Minibinder replacements against a PqqD family protein

Target, a PqqD family protein from an Oscillospiraceae bacterium (possibly one domain of it): MKLKYEFTVREIMGEYALVPMGESALRLNGMIITNAVGALLCEKLREEAETDELVQAVLDEFEIDEETAKHDVGEFISYLRSAQLLTE

Starting minibinder, 92 residues: PSRRERYEEAIELLLPLLEGDEAEELREALENGSEREGKRAFIRLFFKYMRRRRREANGGYEPMVPGMQFVTKIEREILRVAIEVDDELLAQ

Backbone model:
Amino acid sequence: MKLKYEFTVREIMGEYALVPMGESALRLNGMIITNAVGALLCEKLREEAETDELVQAVLDEFEIDEETAKHDVGEFISYLRSAQLLTE
Amino acid sequence: PSRRERYEEAIELLLPLLEGDEAEELREALENGSEREGKRAFIRLFFKYMRRRRREANGGYEPMVPGMQFVTKIEREILRVAIEVDDELLAQ
Repeated sequence: MKLKYEFTVREIMGEYALVPMGESALRLNGMIITNAVGALLCEKLREEAETDELVQAVLDEFEIDEETAKHDVGEFISYLRSAQLLTE
Repeated sequence: PSRRERYEEAIELLLPLLEGDEAEELREALENGSEREGKRAFIRLFFKYMRRRRREANGGYEPMVPGMQFVTKIEREILRVAIEVDDELLAQ
């Protein structure tokens, strides 16, 4: 899976804004705000990645237990799918 | 419109979204602080509002990955200015 659209990621005061760029700016009307974990996942999803790879990236970067990481990554992916932001 | 005009417009859009004490804090910073202090307060209070809206949408719960928060039209206009202002502050 991979993000369908291109984004610039901007960190401002501990929040992360995903700002559509290029052709994506013409097709998206929304900006998205997330946290550091969400920003990491979006960076990994600039290229093709699987759920296990995403969970491992979170475990490598953050002090979070595996069960929580699996759940939260799964919820994040489900949210992106429902918003039609993923290519499969 | 000029950068100053967009900034002033964004302040006017943000003030109604803030709680009374937050709006007073912003006005004080803009009136009595340096330009830099006012801009920092603007950005900080905007993101404080955005975090509050996110918590309210999630029933008060803040998960490790709270999901993506799409911004409203008004919030998008404020956010665009917040990014421009943050760029200015970093360049100084």

The site centred on the target segment Met31–Ile33, which paired backbone to backbone with binder Gln69 and Val71. On one side, binder residues 64–70, a loop and short strand, lay against a largely hydrophobic target surface including Val37, Phe76, Tyr79 and Leu80. On the other, the binder's third and fourth helices covered target Ile12, Met13, Met31 and Ile33 and formed salt bridges with target Arg10 and Glu15.

All structures and binding outcomes here were predictions from a modelled interface, not measurements. Each mutant was made from the best binder so far, called the parent sequence.

Mutant 1. Introduced into the parent sequence, Val71→Glu/Arg80→Glu/Asp86→Ala produced a predicted loss in binding. Binder Val71 had rested against target Met31 and Ile33, and Arg80 against target Met31, while Asp86 had formed a salt bridge with target Arg10. The mutant could not be placed reliably, so its contacts were unknown. Acids beside a hydrophobic patch and the removal of a charge pair were both plausible costs. The parent was kept.

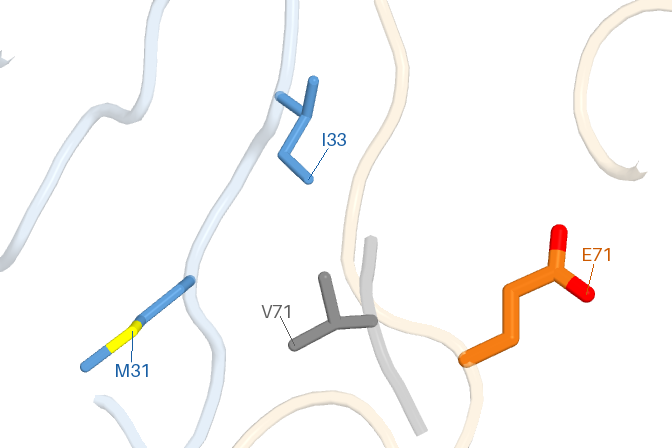
Val71→Glu laid onto the parent's pose near target Met31 and Ile33, with the old side chain gray, the new one orange and target residues blue. Here and below, any dashes link polar atoms that lie close in one sampled model; the text goes by what most predictions agree on, which may be fewer bonds.

Mutant 2. Judged against the parent sequence, Val65→Leu/Pro66→Val/Gly67→Glu conferred improved binding in the model. In this binder loop, Val66 took over the contacts with target Val37, Asp72 and Phe76 that Val65 had made, and added target Leu41. Leu65 reached target Ile64 and made backbone hydrogen bonds to target Asn35 and Asp72. Position 67, previously almost out of contact, bonded through its backbone to target Thr34 and Asn35, while binder Met64 lost its bond to the latter. The loop appeared to have reseated as a whole, so no single replacement could be credited. All three were carried forward.

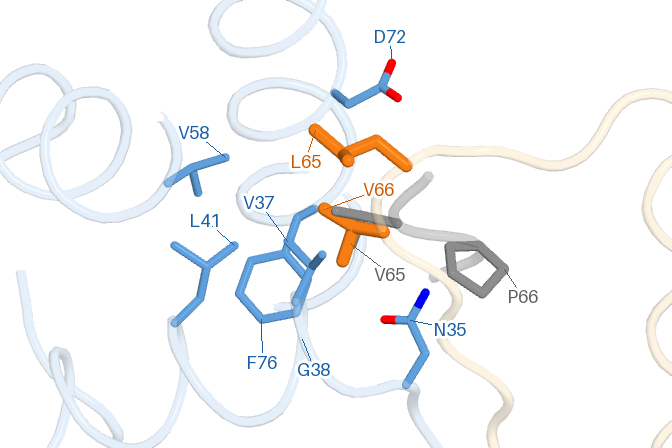
Val65→Leu and Pro66→Val, with target Asn35, Val37, Leu41, Asp72 and Phe76.

Mutant 3. For Arg76→Thr, the model expected binding to rise. In the binder's fourth helix, arginine had hydrogen-bonded to the backbone of target Asn29 and touched target Met31. Threonine gave up that bond and sat against target Gly30 and Met31, and binder Val71 gained contact with target Ile32. A short side chain probably let the helix settle more easily against this target loop. The mutant became the parent.

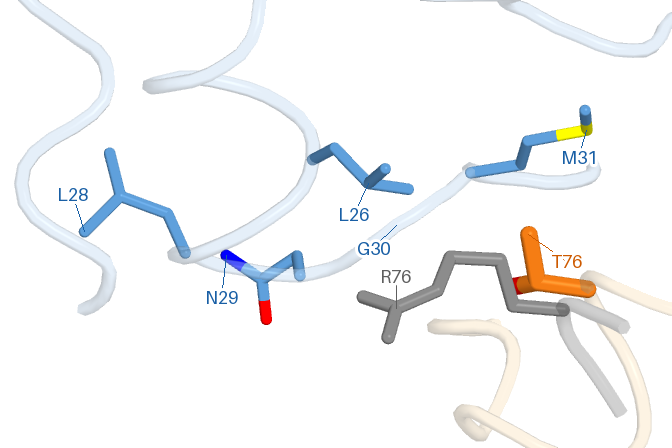
Arg76→Thr beside target Asn29, Gly30 and Met31.

Mutant 4. Placed in the parent sequence, Leu79→Ala/Asp86→Leu produced a large loss in predicted binding. Both lay in the binder's fourth helix. Leu79 had spanned target Met31 and Ile33, whereas alanine reached only the methionine. Leu86 still touched target Ile12 but could not replace the salt bridge to target Arg10. Thinner hydrophobic cover, the missing charge pair or both could have been responsible. Neither replacement was kept.

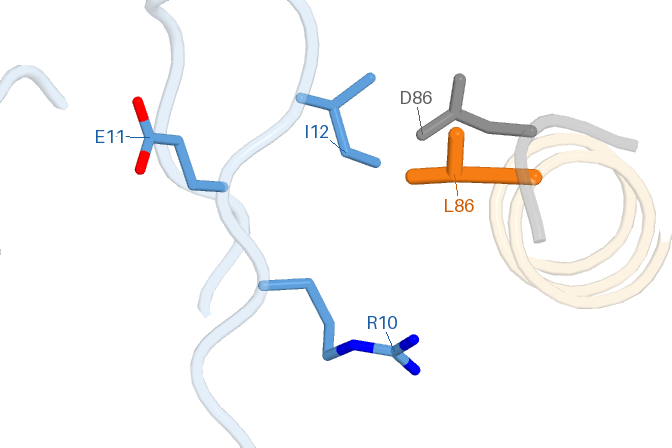
Asp86→Leu beside target Arg10, Glu11 and Ile12.

Mutant 5. Compared with the parent sequence, Leu79→Asp/Asp87→Val/Leu90→Ile conferred greatly diminished binding in the model. Along the binder's fourth helix, Leu79 had covered target Met31 and Ile33, Asp87 had paired with target Arg10, and Leu90 had only grazed that arginine. No trustworthy arrangement of the new complex emerged. Burying a carboxylate at 79 and removing one at 87 both seemed likely penalties, and the parent stood.

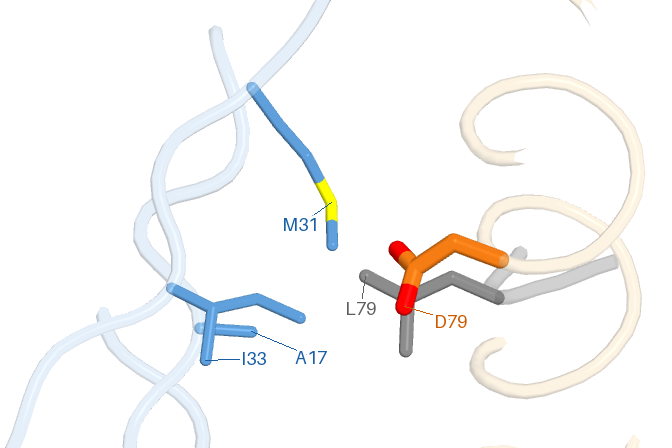
Leu79→Asp with target Ala17, Met31 and Ile33.

Mutant 6. For Met64→Gly, binding was expected to rise. This binder loop methionine had lain against target Asp72 and Glu75, and glycine kept only a marginal contact with the aspartate. No new contact explained the gain. Glycine may have eased the loop's conformation, or removed a nonpolar side chain poorly suited to an acidic surface. The replacement was carried forward.

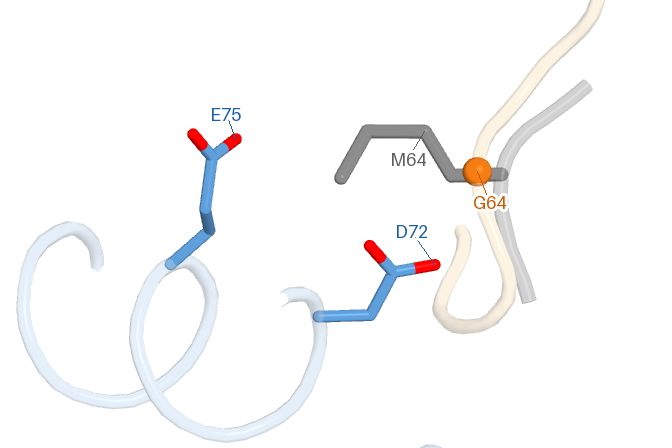
Met64→Gly near target Asp72 and Glu75.

Mutant 7. Introduced into the parent sequence, Phe47→Val produced a computed loss in binding. From the binder's third helix, the ring had stretched across target Ile12, Met13 and Glu15, of which valine reached only Met13. Binder Arg51 gained a hydrogen bond to that methionine's backbone, but this apparently did not make up for the broad aromatic surface. Phe47 was retained.

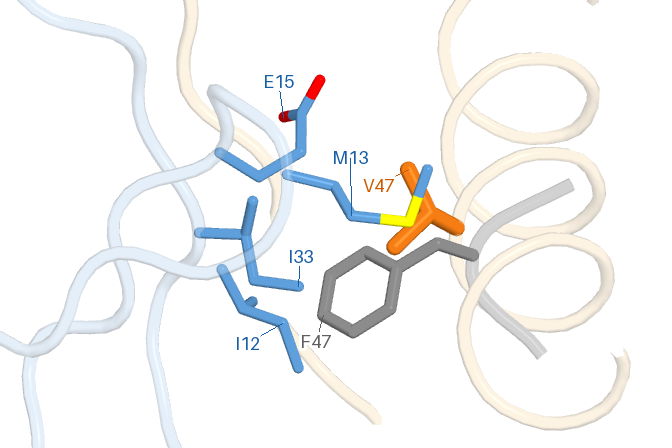
Phe47→Val with target Ile12, Met13, Glu15 and Ile33.

Mutant 8. Judged against the parent sequence, Leu79→Ile conferred diminished predicted binding. Isoleucine touched target Met31 and Ile33 just as leucine had, but binder Met50 lost its contact with target Ile33. Branching closer to the helix backbone may have disturbed the shared packing, which suggested that shape mattered here as well as hydrophobicity. Leu79 stayed.

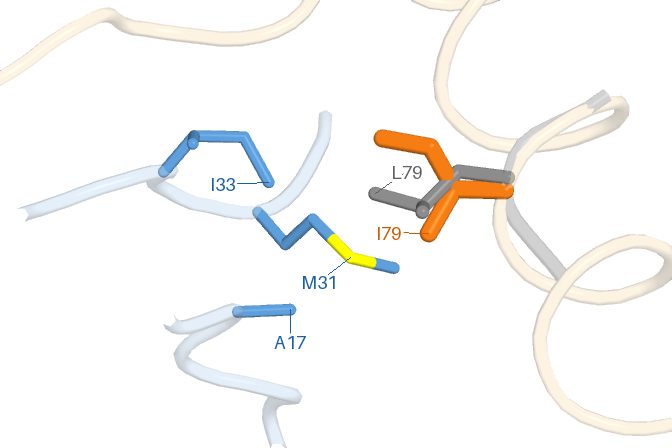
Leu79→Ile with target Ala17, Met31 and Ile33.

Mutant 9. For Leu65→Phe, the model expected binding to hold. The ring kept this loop position's contacts, including the backbone hydrogen bonds to target Asn35 and Asp72, and also reached target Val58, Phe62 and Thr68. Binder Glu67 lost its backbone-to-backbone bond with target Asn35, while binder Arg51 and Val66 gained hydrogen bonds. Either the changes cancelled or the extra packing was worth little. The parent was unchanged.

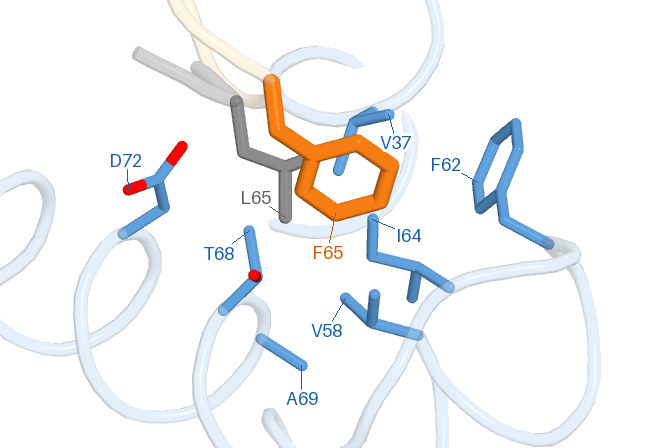
Leu65→Phe among target Val37, Val58, Phe62, Ile64, Thr68 and Asp72.

Mutant 10. Placed in the parent sequence, Leu65→Glu produced no net change in predicted binding. Glutamate lay against target Ile64 and Thr68 and no longer touched target Val37, but the backbone bonds to target Asn35 and Asp72 persisted. With aliphatic, aromatic and acidic residues faring alike, position 65 seemed to act mainly through its backbone. Leucine was kept.

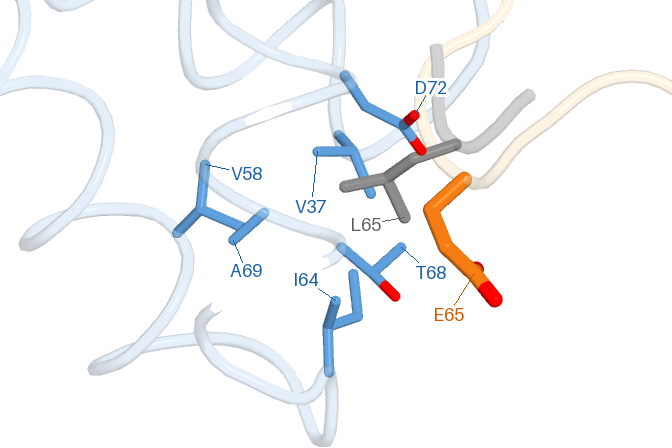
Leu65→Glu among target Val37, Ile64, Thr68 and Asp72.

Mutant 11. Relative to the parent sequence, Thr76→Ile conferred diminished binding in the model. Both residues touched target Gly30 and Met31, so the local contacts did not explain the difference. Elsewhere, binder Met50 left target Ile33, and binder Glu67 lost its backbone pairing with target Asn35. Since threonine had also outperformed arginine, this helix position probably suited a small side chain. Thr76 remained.

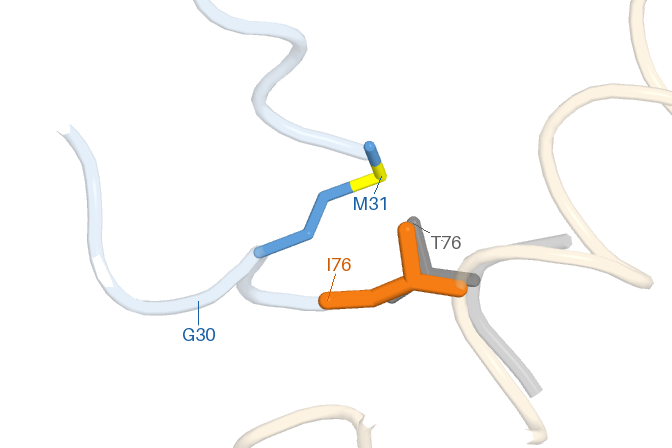
Thr76→Ile beside target Gly30 and Met31.

Mutant 12. For Val71→Met/Ile83→Trp, the model expected binding to fall sharply. Just beyond the binder's strand, Met71 kept the backbone bond to target Met31 but lost contact with target Ile32. In the fourth helix, Ile83 had touched only target Arg10, whereas tryptophan also reached target Ile12, Ala17, Val19 and Met31. Binder Met50, Thr76 and Leu79 all lost contacts, so the added bulk may have pushed established packing apart. The two effects could not be separated, and both replacements were dropped.

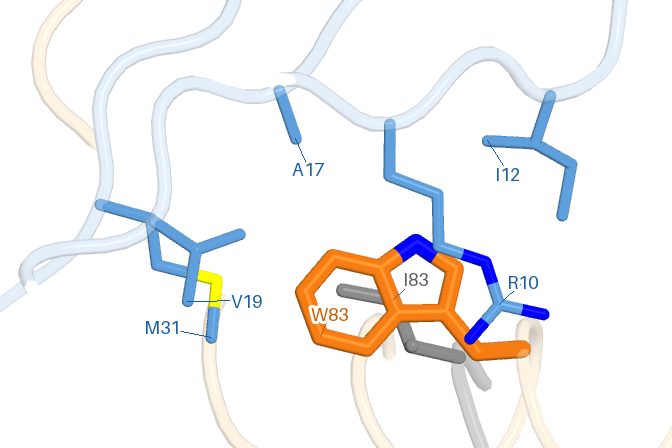
Ile83→Trp with target Arg10, Ile12, Ala17, Val19 and Met31.

Mutant 13. Introduced into the parent sequence, Met68→Arg produced a large predicted loss in binding. From the binder's strand, methionine had occupied a pocket of target Ile32, Phe76, Tyr79 and Leu80. Arginine touched only the tyrosine, and binder Phe70 lost contact with target Ile32 and Tyr79. The nonpolar pocket presumably could not accommodate a charge. The parent was kept.

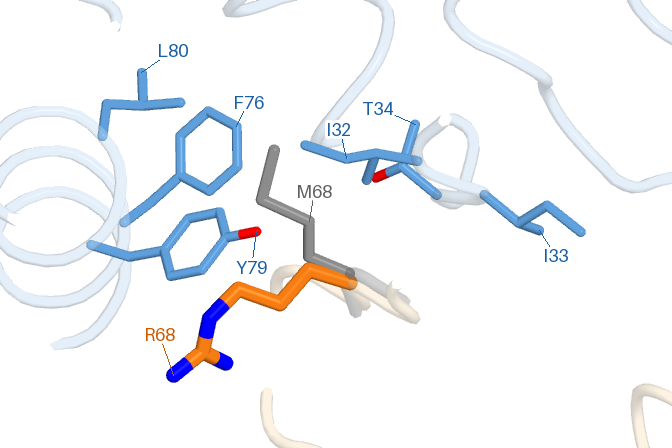
Met68→Arg with target Ile32, Phe76, Tyr79 and Leu80.

Mutant 14. Judged against the parent sequence, the reversion Glu67→Gly conferred diminished computed binding. Glycine retained backbone hydrogen bonds to target Thr34 and Asn35, but lost both the packing against that asparagine and the bond to its backbone. Glutamate had made no salt bridge, so its benefit probably came from packing and from steadying the binder loop. Glu67 was retained.

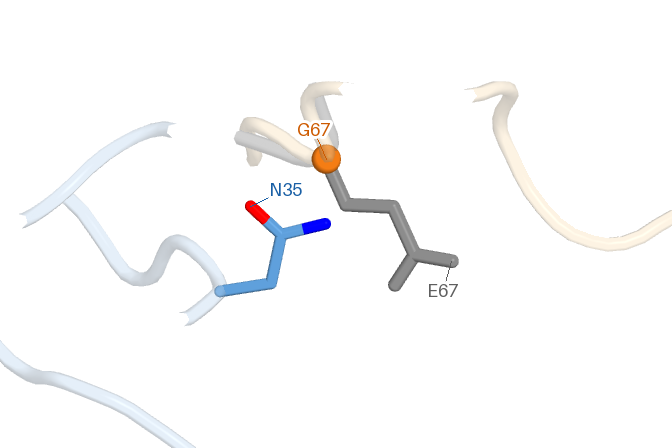
Glu67→Gly beside target Asn35.

Mutant 15. For Met68→Phe/Ala82→Ile, binding was expected to rise. Phe68 kept methionine's contacts in the nonpolar pocket and extended to target Leu85. In the fourth helix, Ile82 pressed against target Ile12, which alanine had scarcely reached. Nearby contacts shifted too: binder Phe47 exchanged target Met13 for Ile33, and binder Tyr61 bonded to the backbone of target Phe76. Fuller hydrophobic packing at either site could have explained the gain, and both replacements were carried forward.

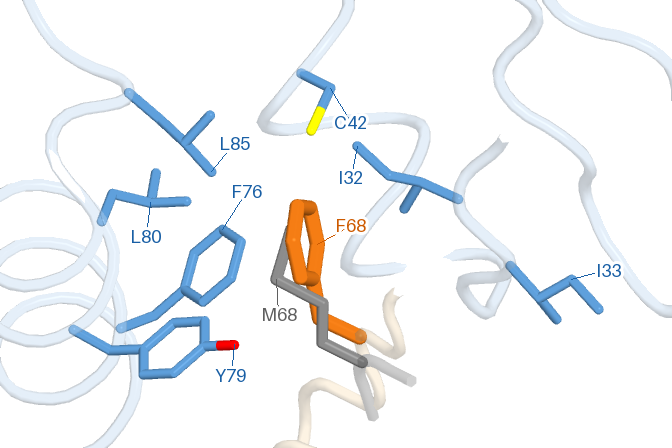
Met68→Phe with target Ile32, Phe76, Tyr79, Leu80 and Leu85.

Mutant 16. Placed in the parent sequence, Arg51→Thr produced no net change in modelled binding. Arginine, in the binder's third helix, had formed a salt bridge with target Glu15, while threonine made no lasting target contact. The bridge seemed to add little, as is common when water competes for both charges. Arg51 stayed.

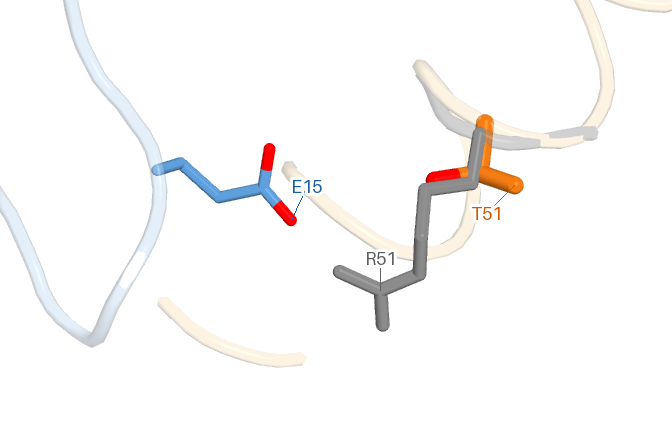
Arg51→Thr near target Glu15.

The best design overall was mutant 15, predicted to bind far better than the starting minibinder and modelled with a confident interface. It carried Met64→Gly/Val65→Leu/Pro66→Val/Gly67→Glu/Met68→Phe/Arg76→Thr/Ala82→Ile.

Final sequence: PSRRERYEEAIELLLPLLEGDEAEELREALENGSEREGKRAFIRLFFKYMRRRRREANGGYEPGLVEFQFVTKIETEILRVIIEVDDELLAQ

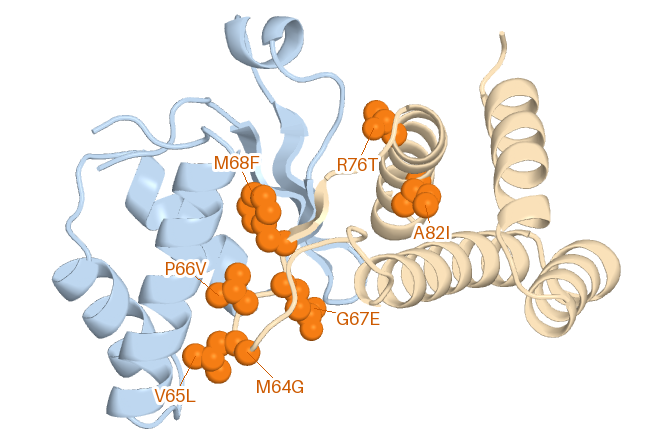
The whole final complex, with the target pale blue, the binder pale orange and side chains that differ from the start as orange spheres.

The predictions favored a binder that paired its backbone with target Met31–Ile33 and placed well-fitted hydrophobic side chains on both sides. These included a large nonpolar residue at binder position 68, leucine at 79 over target Met31 and Ile33, and phenylalanine at 47 against target Ile12. Phe68 and Ile82 were favored as a pair, and small threonine did best at 76. In the binder loop, the predictions favored Gly64 and a Leu65–Val66–Glu67 stretch whose backbone bonded to target Thr34, Asn35 and Asp72. Binder positions 51 and 65 tolerated change.

The predictions went against arginine in the pocket at binder position 68, valine at 47, isoleucine at 79, larger residues at 76 and glycine at 67. Mutants that shrank or charged binder Leu79, enlarged Val71 and Ile83, or removed Asp86 or Asp87 opposite target Arg10 also fared worse, although those replacements were tested only in combinations.